Mutational analysis of a minibinder against OHCU decarboxylase

The starting design is a helical minibinder of 84 residues that sits against a largely helical surface of OHCU decarboxylase from Streptomyces canus. All structures and outcomes described here are computed rather than measured, and real binding may differ.

Target sequence: MGSPSSSTTRSGACSSTSPPDTSRAEQDRALCQAYAACYHWLEAGTPAHHGRGEYTIAQTAPAMGRPQVAAHHAPRYAELIAEHPDDFTDWDRAFATEVRARTAAATGTPDARELKARAQRLADRLADPHAREVVQDRLDRGPWFTREGQPDATGPTE

Starting design: DIFKTILFFIVLFEKFLKRVKKKIKKKNNPKLIKKYKYFSKQFEKLKKEFVKYLKNGGPPDGSELKKLNEKFGYLFFMFFVTFN

Here is the predicted structure of the unmutated complex.
């Protein structure tokens, strides 16, 4: 009769020090909310709305211990941008690169550092200062890399 | 249907605001409280714009409703990213 609370894992919260008090039901709710947003954006939106929906799923899924869900959805934002480049803003490109970098870091893929550096360069150039603040906050949430190690790499590193 | 999408995001946003408010009370982090208050204030302003649209209407080509949908989508996305 194991307690459900003893099986809660918080390790997937974007790499960070997330405190442990998010219940499994709250985690399920957050992921369901991300899928619902994506669904409604598909119903009423453009390729840009679709891409933003994919981001919310991919950003939420690691906190649920489901990095494969993130790996499935994170590339879709960048793919939609490639297919419909005139429909997307500069901040879409920054967030698409950030979520790809985060997913690559979570799965140990070698290009994660390059993707993070690229996301930082895109963030530095954003026209909308509020979007820049939001994506910078995501980029600043550490740790990014396994084992590691890296002492708070808040800026670009090699 | 853009109108239904706006209504859905209003309901979703209200539920998410309530959830985040509880989380912020536990953490008592002044930076997060300030960000929460900003988003809450912007959401109230946008709901008032939507109510004004419902009362007064807008251009017949639907451009005002499309603009409202973009503003709600933007605000929700940035809020979601900030607090998730």
């Amino acid at each position: 009769m194991g307690s459900p609370s003893s099986s809660t894992t918080r390790s997937g919260a974007c790499s960070s020090t997330s405190p442990p008090d998010t219940s499994r039901a709250e985690q399920d709710r957050a992921l369901c909310q991300a899928y619902a947003a994506c669904y409604h954006w598909l119903e009423a939106g453009t390729p840009a709305h679709h891409g933003r929906g994919e981001y919310t799923i991919a950003q939420t899924a690691p906190a649920m211990g489901r990095p494969q869900v993130a790996a499935h959805h994170a590339p879709r934002y960048a793919e939609l941008i490639a297919e419909h480049p005139d429909d997307f803003t500069d901040w879409d490109r920054a967030f698409a690169t950030e979520v790809r970098a985060r997913t690559a870091a979570a799965t140990g893929t070698p290009d994660a550092r390059e993707l993070k550096a690229r996301a930082q360069r895109l963030a530095d150039r954003l026209a909308d200062p509020h979007a820049r603040e939001v994506v910078q906050d995501r980029l600043d949430r550490g740790p990014w890399f396994t084992r590691e190690g890296q002492p708070d790499a808040t800026g670009p590193t090699e | 249907d853009i109108f239904k999408t706006i209504l859905f995001f209003i309901v979703l946003f209200e539920k998410f605001l309530k959830r985040v408010k509880k989380k912020i009370k536990k953490k008592n982090n002044p930076k997060l409280i300030k960000k929460y208050k900003y988003f809450s204030k912007q959401f109230e302003k946008l709901k008032k714009e939507f109510v004004k649209y419902l009362k007064n209407g807008g251009p017949p080509d639907g451009s005002e409703l499309k603009k409202l949908n973009e503003k709600f989508g933007y605000l929700f996305f940035m809020f979601f990213v900030t607090f998730n």

The binder's third helix supplies much of the interface, with Tyr74, Phe77 and Met78 gathered around target Trp91, and Val81 lying against target Tyr55, Val134 and Arg138. Its first helix follows the target from Gln33 to Ala44, while its second reaches target His130 and Asp137. Each round mutates the working design, meaning the best sequence so far.

1. With phenylalanine 80 mutated to glutamine, the binder is predicted to hold the target about as tightly. Both side chains rest against target Thr56, and glutamine adds a hydrogen bond to it. That bond may only repay the cost of taking a polar group out of water. Phe80 is retained.

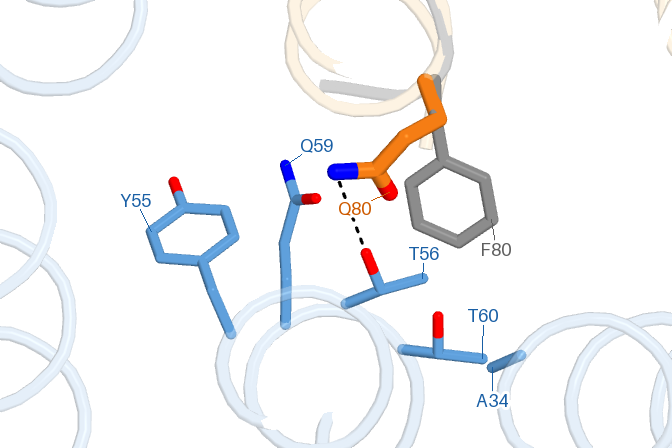
Binder phenylalanine 80 (old side chain, gray) to glutamine (new, orange), with target Tyr55, Thr56 and Gln59 among the residues in blue. Each close-up shows one of several predicted models, with close polar atoms joined by dashes; the description keeps to bonds found in a majority of the models.

2. Once valine 81 is mutated to threonine, affinity is expected to be higher. Threonine keeps valine's contacts with target Tyr55, Val134 and Arg138 and the backbone hydrogen bond to Arg141, although the one to Gln59 is lost. A hydroxyl on the same compact, branched shape plausibly suits this partly polar site, but no new bond at this position accounts for the gain. Thr81 enters the working design.

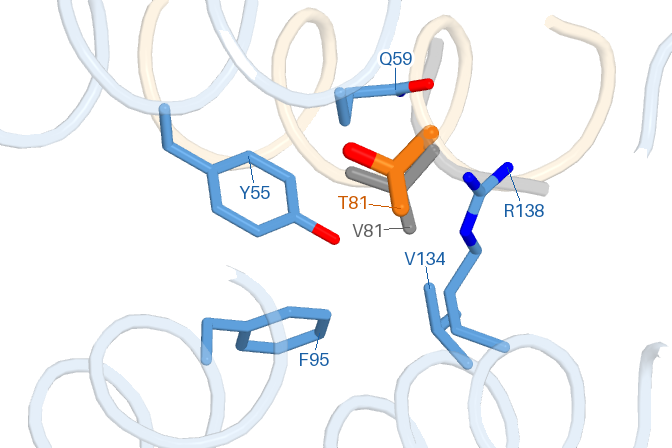
Binder valine 81 to threonine, among target Tyr55, Gln59, Phe95, Val134 and Arg138.

3. As far as predicted binding goes, asparagine 84 to phenylalanine is neutral. The binder's terminal asparagine hydrogen-bonds to target Thr60 and, through the backbone, to Arg141, whereas the ring only grazes target Gln59 and Arg138. These bonds at the chain end therefore seem to contribute little. The working design keeps Asn84.

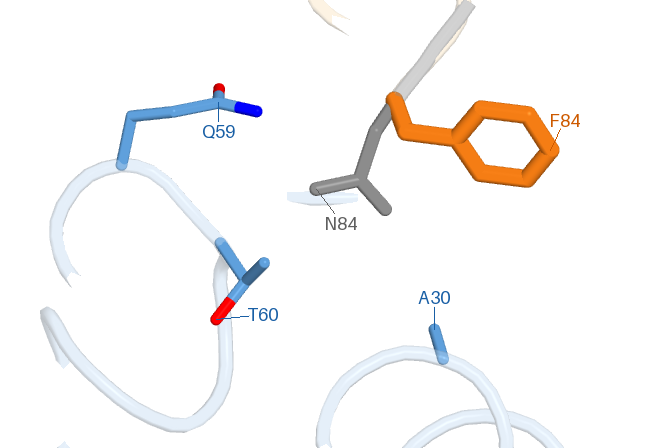
Binder asparagine 84 to phenylalanine, with target Ala30, Gln59 and Thr60.

4. The prediction for phenylalanine 80 to methionine is that binding stays flat. In the working design the ring now spans target Ala30, Gln33, Ala34 and Thr56, while methionine merely brushes Gln59. Giving up this patch at no evident cost suggests that it is peripheral. Methionine is not adopted.

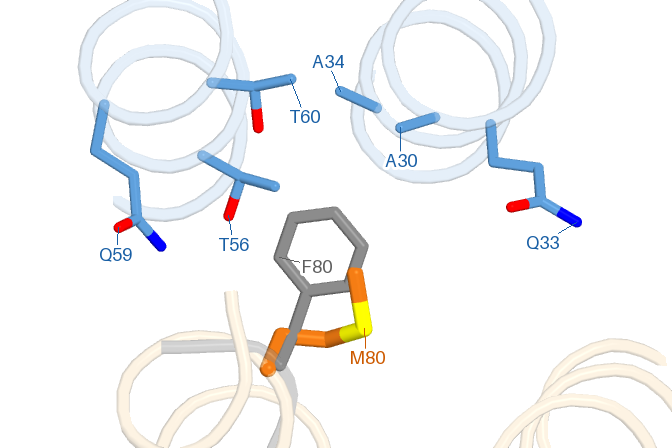
Binder phenylalanine 80 to methionine, with target Ala30, Gln33, Ala34, Thr56 and Gln59.

5. With phenylalanine 39 mutated to isoleucine, the modelled binder appears to bind just as tightly. The ring leans on target His130 from the second helix, and isoleucine finds no lasting partner. Binder Tyr38 also meets His130, which may make the ring at 39 dispensable. The working design is unchanged.

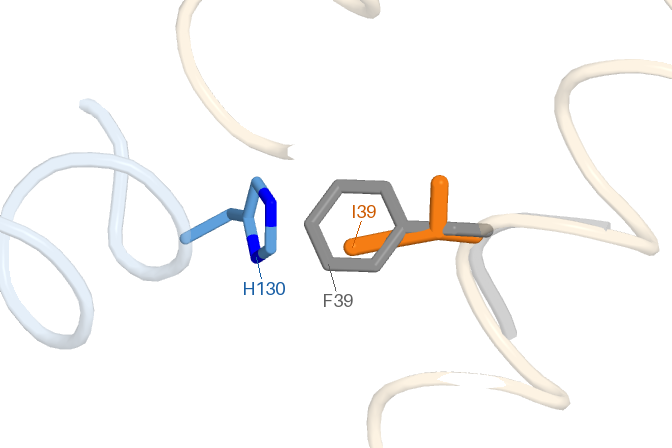
Binder phenylalanine 39 to isoleucine, shown with target His130.

6. Once lysine 27 is mutated to arginine, computed affinity is essentially unchanged. Either residue forms a salt bridge from the first helix to target Asp21, with arginine adding some packing. The same charge meets the same partner, which probably explains the similar result. Lys27 stays.

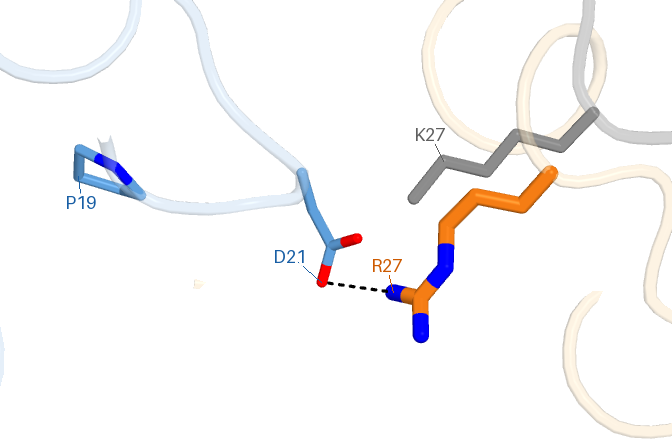
Binder lysine 27 to arginine, shown with target Pro19 and Asp21.

7. In terms of modelled binding, phenylalanine 76 to tryptophan is neutral. Both rings lie against target Ala37 and Trp41 from the third helix. The larger indole reaches no new partner, so its extra surface apparently goes unused, and Phe76 is kept.

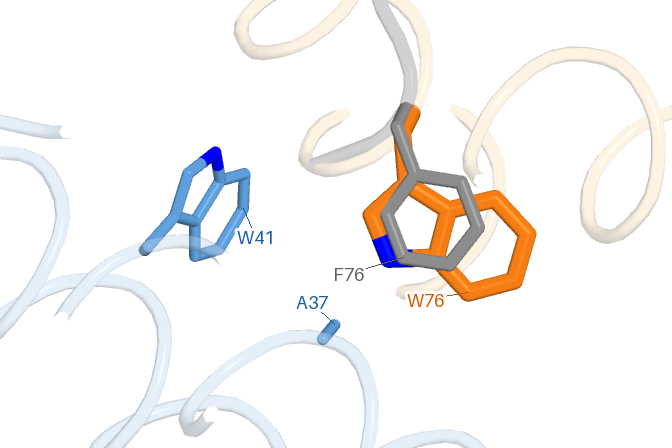
Binder phenylalanine 76 to tryptophan, beside target Ala37 and Trp41.

8. For phenylalanine 9 to methionine, the predicted binding is level. On the first helix, Phe9 covers target Ala37 and Trp41. Methionine keeps only Trp41, while binder Leu12 picks up target Ala36. A flexible nonpolar chain seems an adequate substitute for the ring, but it is not carried forward.

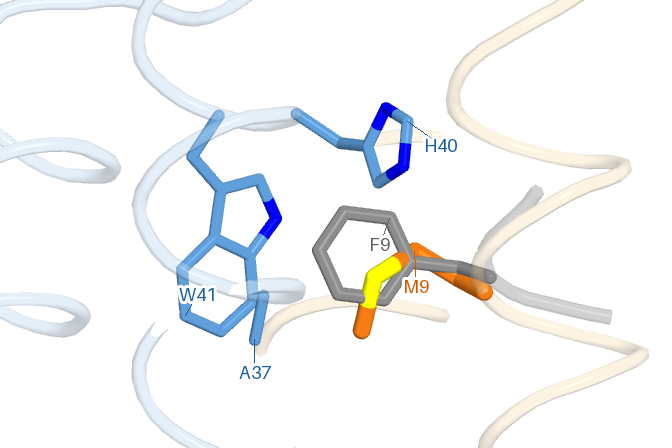
Binder phenylalanine 9 to methionine, with target Ala37, His40 and Trp41.

9. With glutamate 70 mutated to tyrosine, the binder is expected to bind about as tightly as before. This third-helix glutamate makes a hydrogen bond to target His49 and a salt bridge to Arg52, and tyrosine exchanges them for contact with target Trp91. The polar and aromatic arrangements may be of similar worth. Glu70 remains.

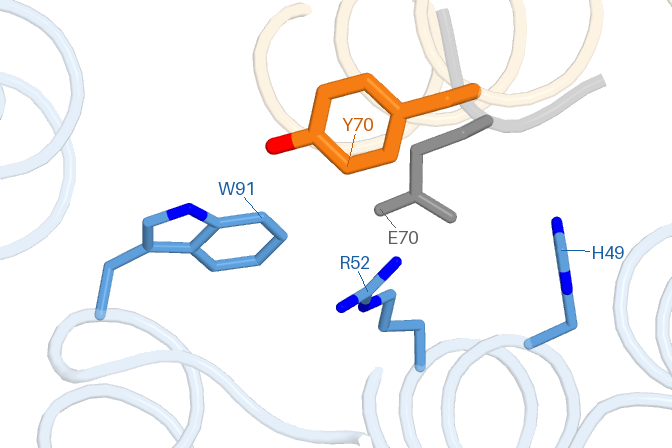
Binder glutamate 70 to tyrosine, with target His49, Arg52 and Trp91.

10. Once threonine 81 is mutated to glutamate, predicted affinity is far lower. Glutamate stays against target Tyr55 and gains a hydrogen bond to Thr56 and a salt bridge to Arg138, but loses the packing with Val134 and Arg138 and the backbone bond to Arg141. A site that accepts valine and threonine probably cannot house a longer, charged side chain without a penalty that outweighs the new bonds. Thr81 is retained.

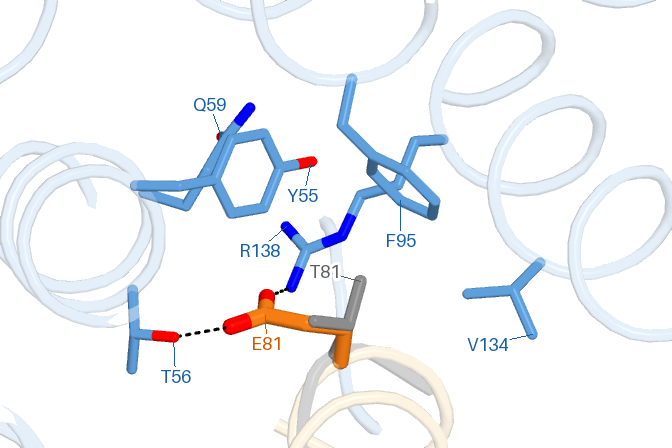
Binder threonine 81 to glutamate, among target Tyr55, Thr56, Phe95, Val134 and Arg138.

11. As far as computed binding goes, phenylalanine 9 to tyrosine is detrimental. Tyrosine keeps target Trp41, leaves Ala37 and reaches His49, to which it hydrogen-bonds. Methionine also leaves Ala37 without harm, so the likelier cause is the hydroxyl, which may be awkward to accommodate on a rigid ring here. Binder Phe76 and Phe80 lose target Ala37 and Ala34 respectively, but the same losses are tolerated in round 3. Phe9 stays.

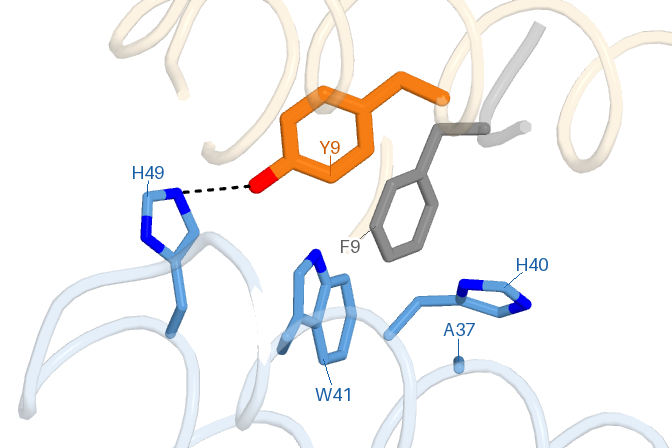
Binder phenylalanine 9 to tyrosine, with target Ala37, His40, Trp41 and His49.

12. The prediction for phenylalanine 80 to isoleucine is that binding holds steady. Isoleucine retains target Thr56 but not Ala30, Gln33 or Ala34. Nearby, binder Thr81 trades its backbone bond to target Arg141 for a hydrogen bond to Gln59 and contact with Phe95. Together with glutamine and methionine, this points to a permissive position. Phe80 is again kept.

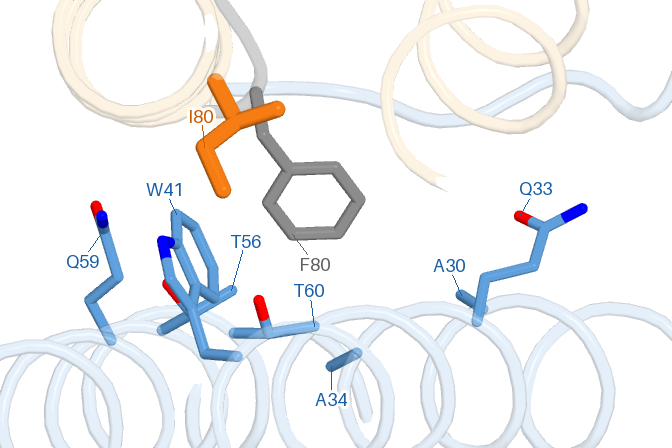
Binder phenylalanine 80 to isoleucine, with target Ala30, Gln33, Ala34 and Thr56.

13. With arginine 19 mutated to phenylalanine, the binder is predicted to bind no more or less tightly. Arg19, on the first helix, lies against target Arg29, placing like charges close together, whereas the ring settles against target Glu26. Removing the apparent repulsion brings no benefit, perhaps because water already screens it. Arg19 remains.

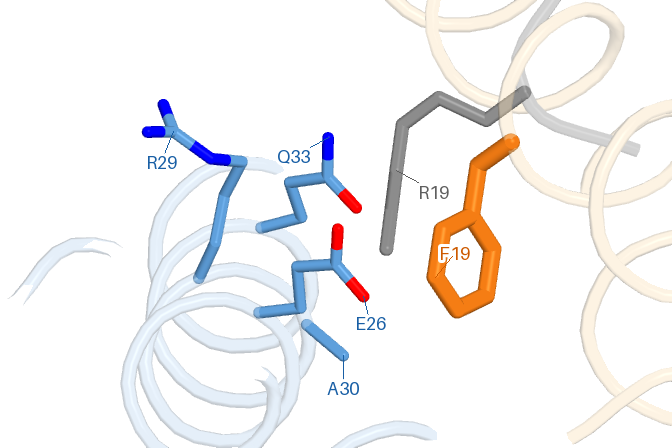
Binder arginine 19 to phenylalanine, with target Glu26, Arg29, Ala30 and Gln33.

14. Once phenylalanine 16 is mutated to leucine, modelled affinity is higher. Both residues make only glancing contact with target Gln33 from the first helix, so the local contacts do not explain the gain. Elsewhere, binder Thr5 now meets target His40, and binder Asn69 hydrogen-bonds to the backbone of target Ala44. The smaller side chain may let the helices seat differently. Leu16 joins Thr81 in the working design.

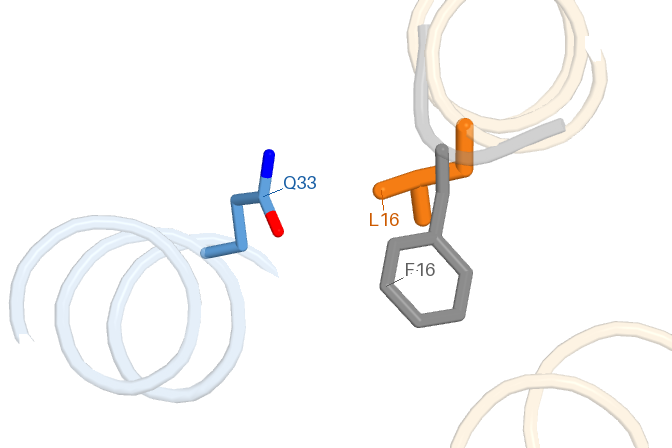
Binder phenylalanine 16 to leucine, shown with target Gln33.

15. For predicted binding, lysine 27 to arginine is neutral in this new background too. Lysine now has no stable partner on the target, and arginine restores the salt bridge to target Asp21. This outlying ion pair seems to be worth little, and Lys27 is kept.

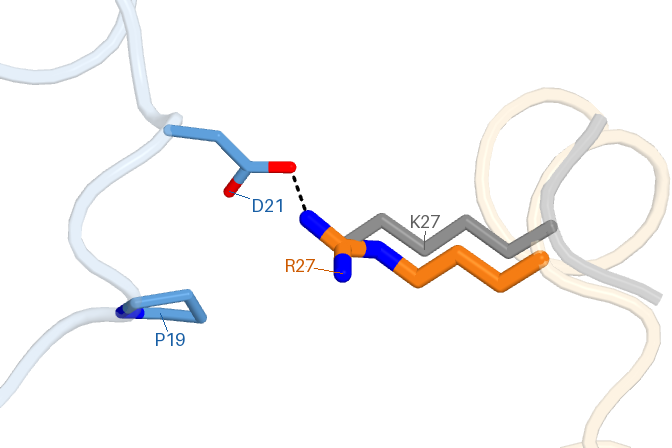
Binder lysine 27 to arginine, with target Pro19 and Asp21.

The best design overall is that of round 14, which combines valine 81 to threonine with phenylalanine 16 to leucine. It is predicted to bind far better than the starting design, and its interface is modelled with confidence.

Final design: DIFKTILFFIVLFEKLLKRVKKKIKKKNNPKLIKKYKYFSKQFEKLKKEFVKYLKNGGPPDGSELKKLNEKFGYLFFMFFTTFN

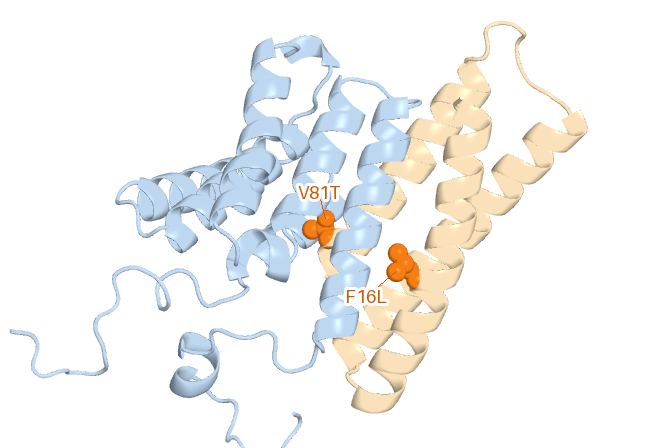
The final complex, with the target in pale blue, the binder in pale orange, and the mutated side chains Leu16 and Thr81 as orange spheres.

The predictions favor an interface built on the binder's third helix. Tyr74, Phe77 and Met78 present aromatic and nonpolar surface to the target region formed by Tyr55, Trp91, Phe95 and Val134, although their importance is inferred from contacts alone, as none is mutated. Beside them, binder position 81 does best with small, branched, uncharged threonine. On the first helix, position 9 is suited by nonpolar phenylalanine or methionine against target Trp41, and position 16 prefers leucine to phenylalanine despite scarcely reaching the target.

Binder positions 19, 27, 39, 70, 76, 80 and 84 accept the mutations tried without benefit. The residues to avoid are glutamate at 81 and tyrosine at 9, each of which adds polar bonds yet lowers predicted affinity. At these sites, the fit of a side chain appears to matter more than the extra bonds it can form.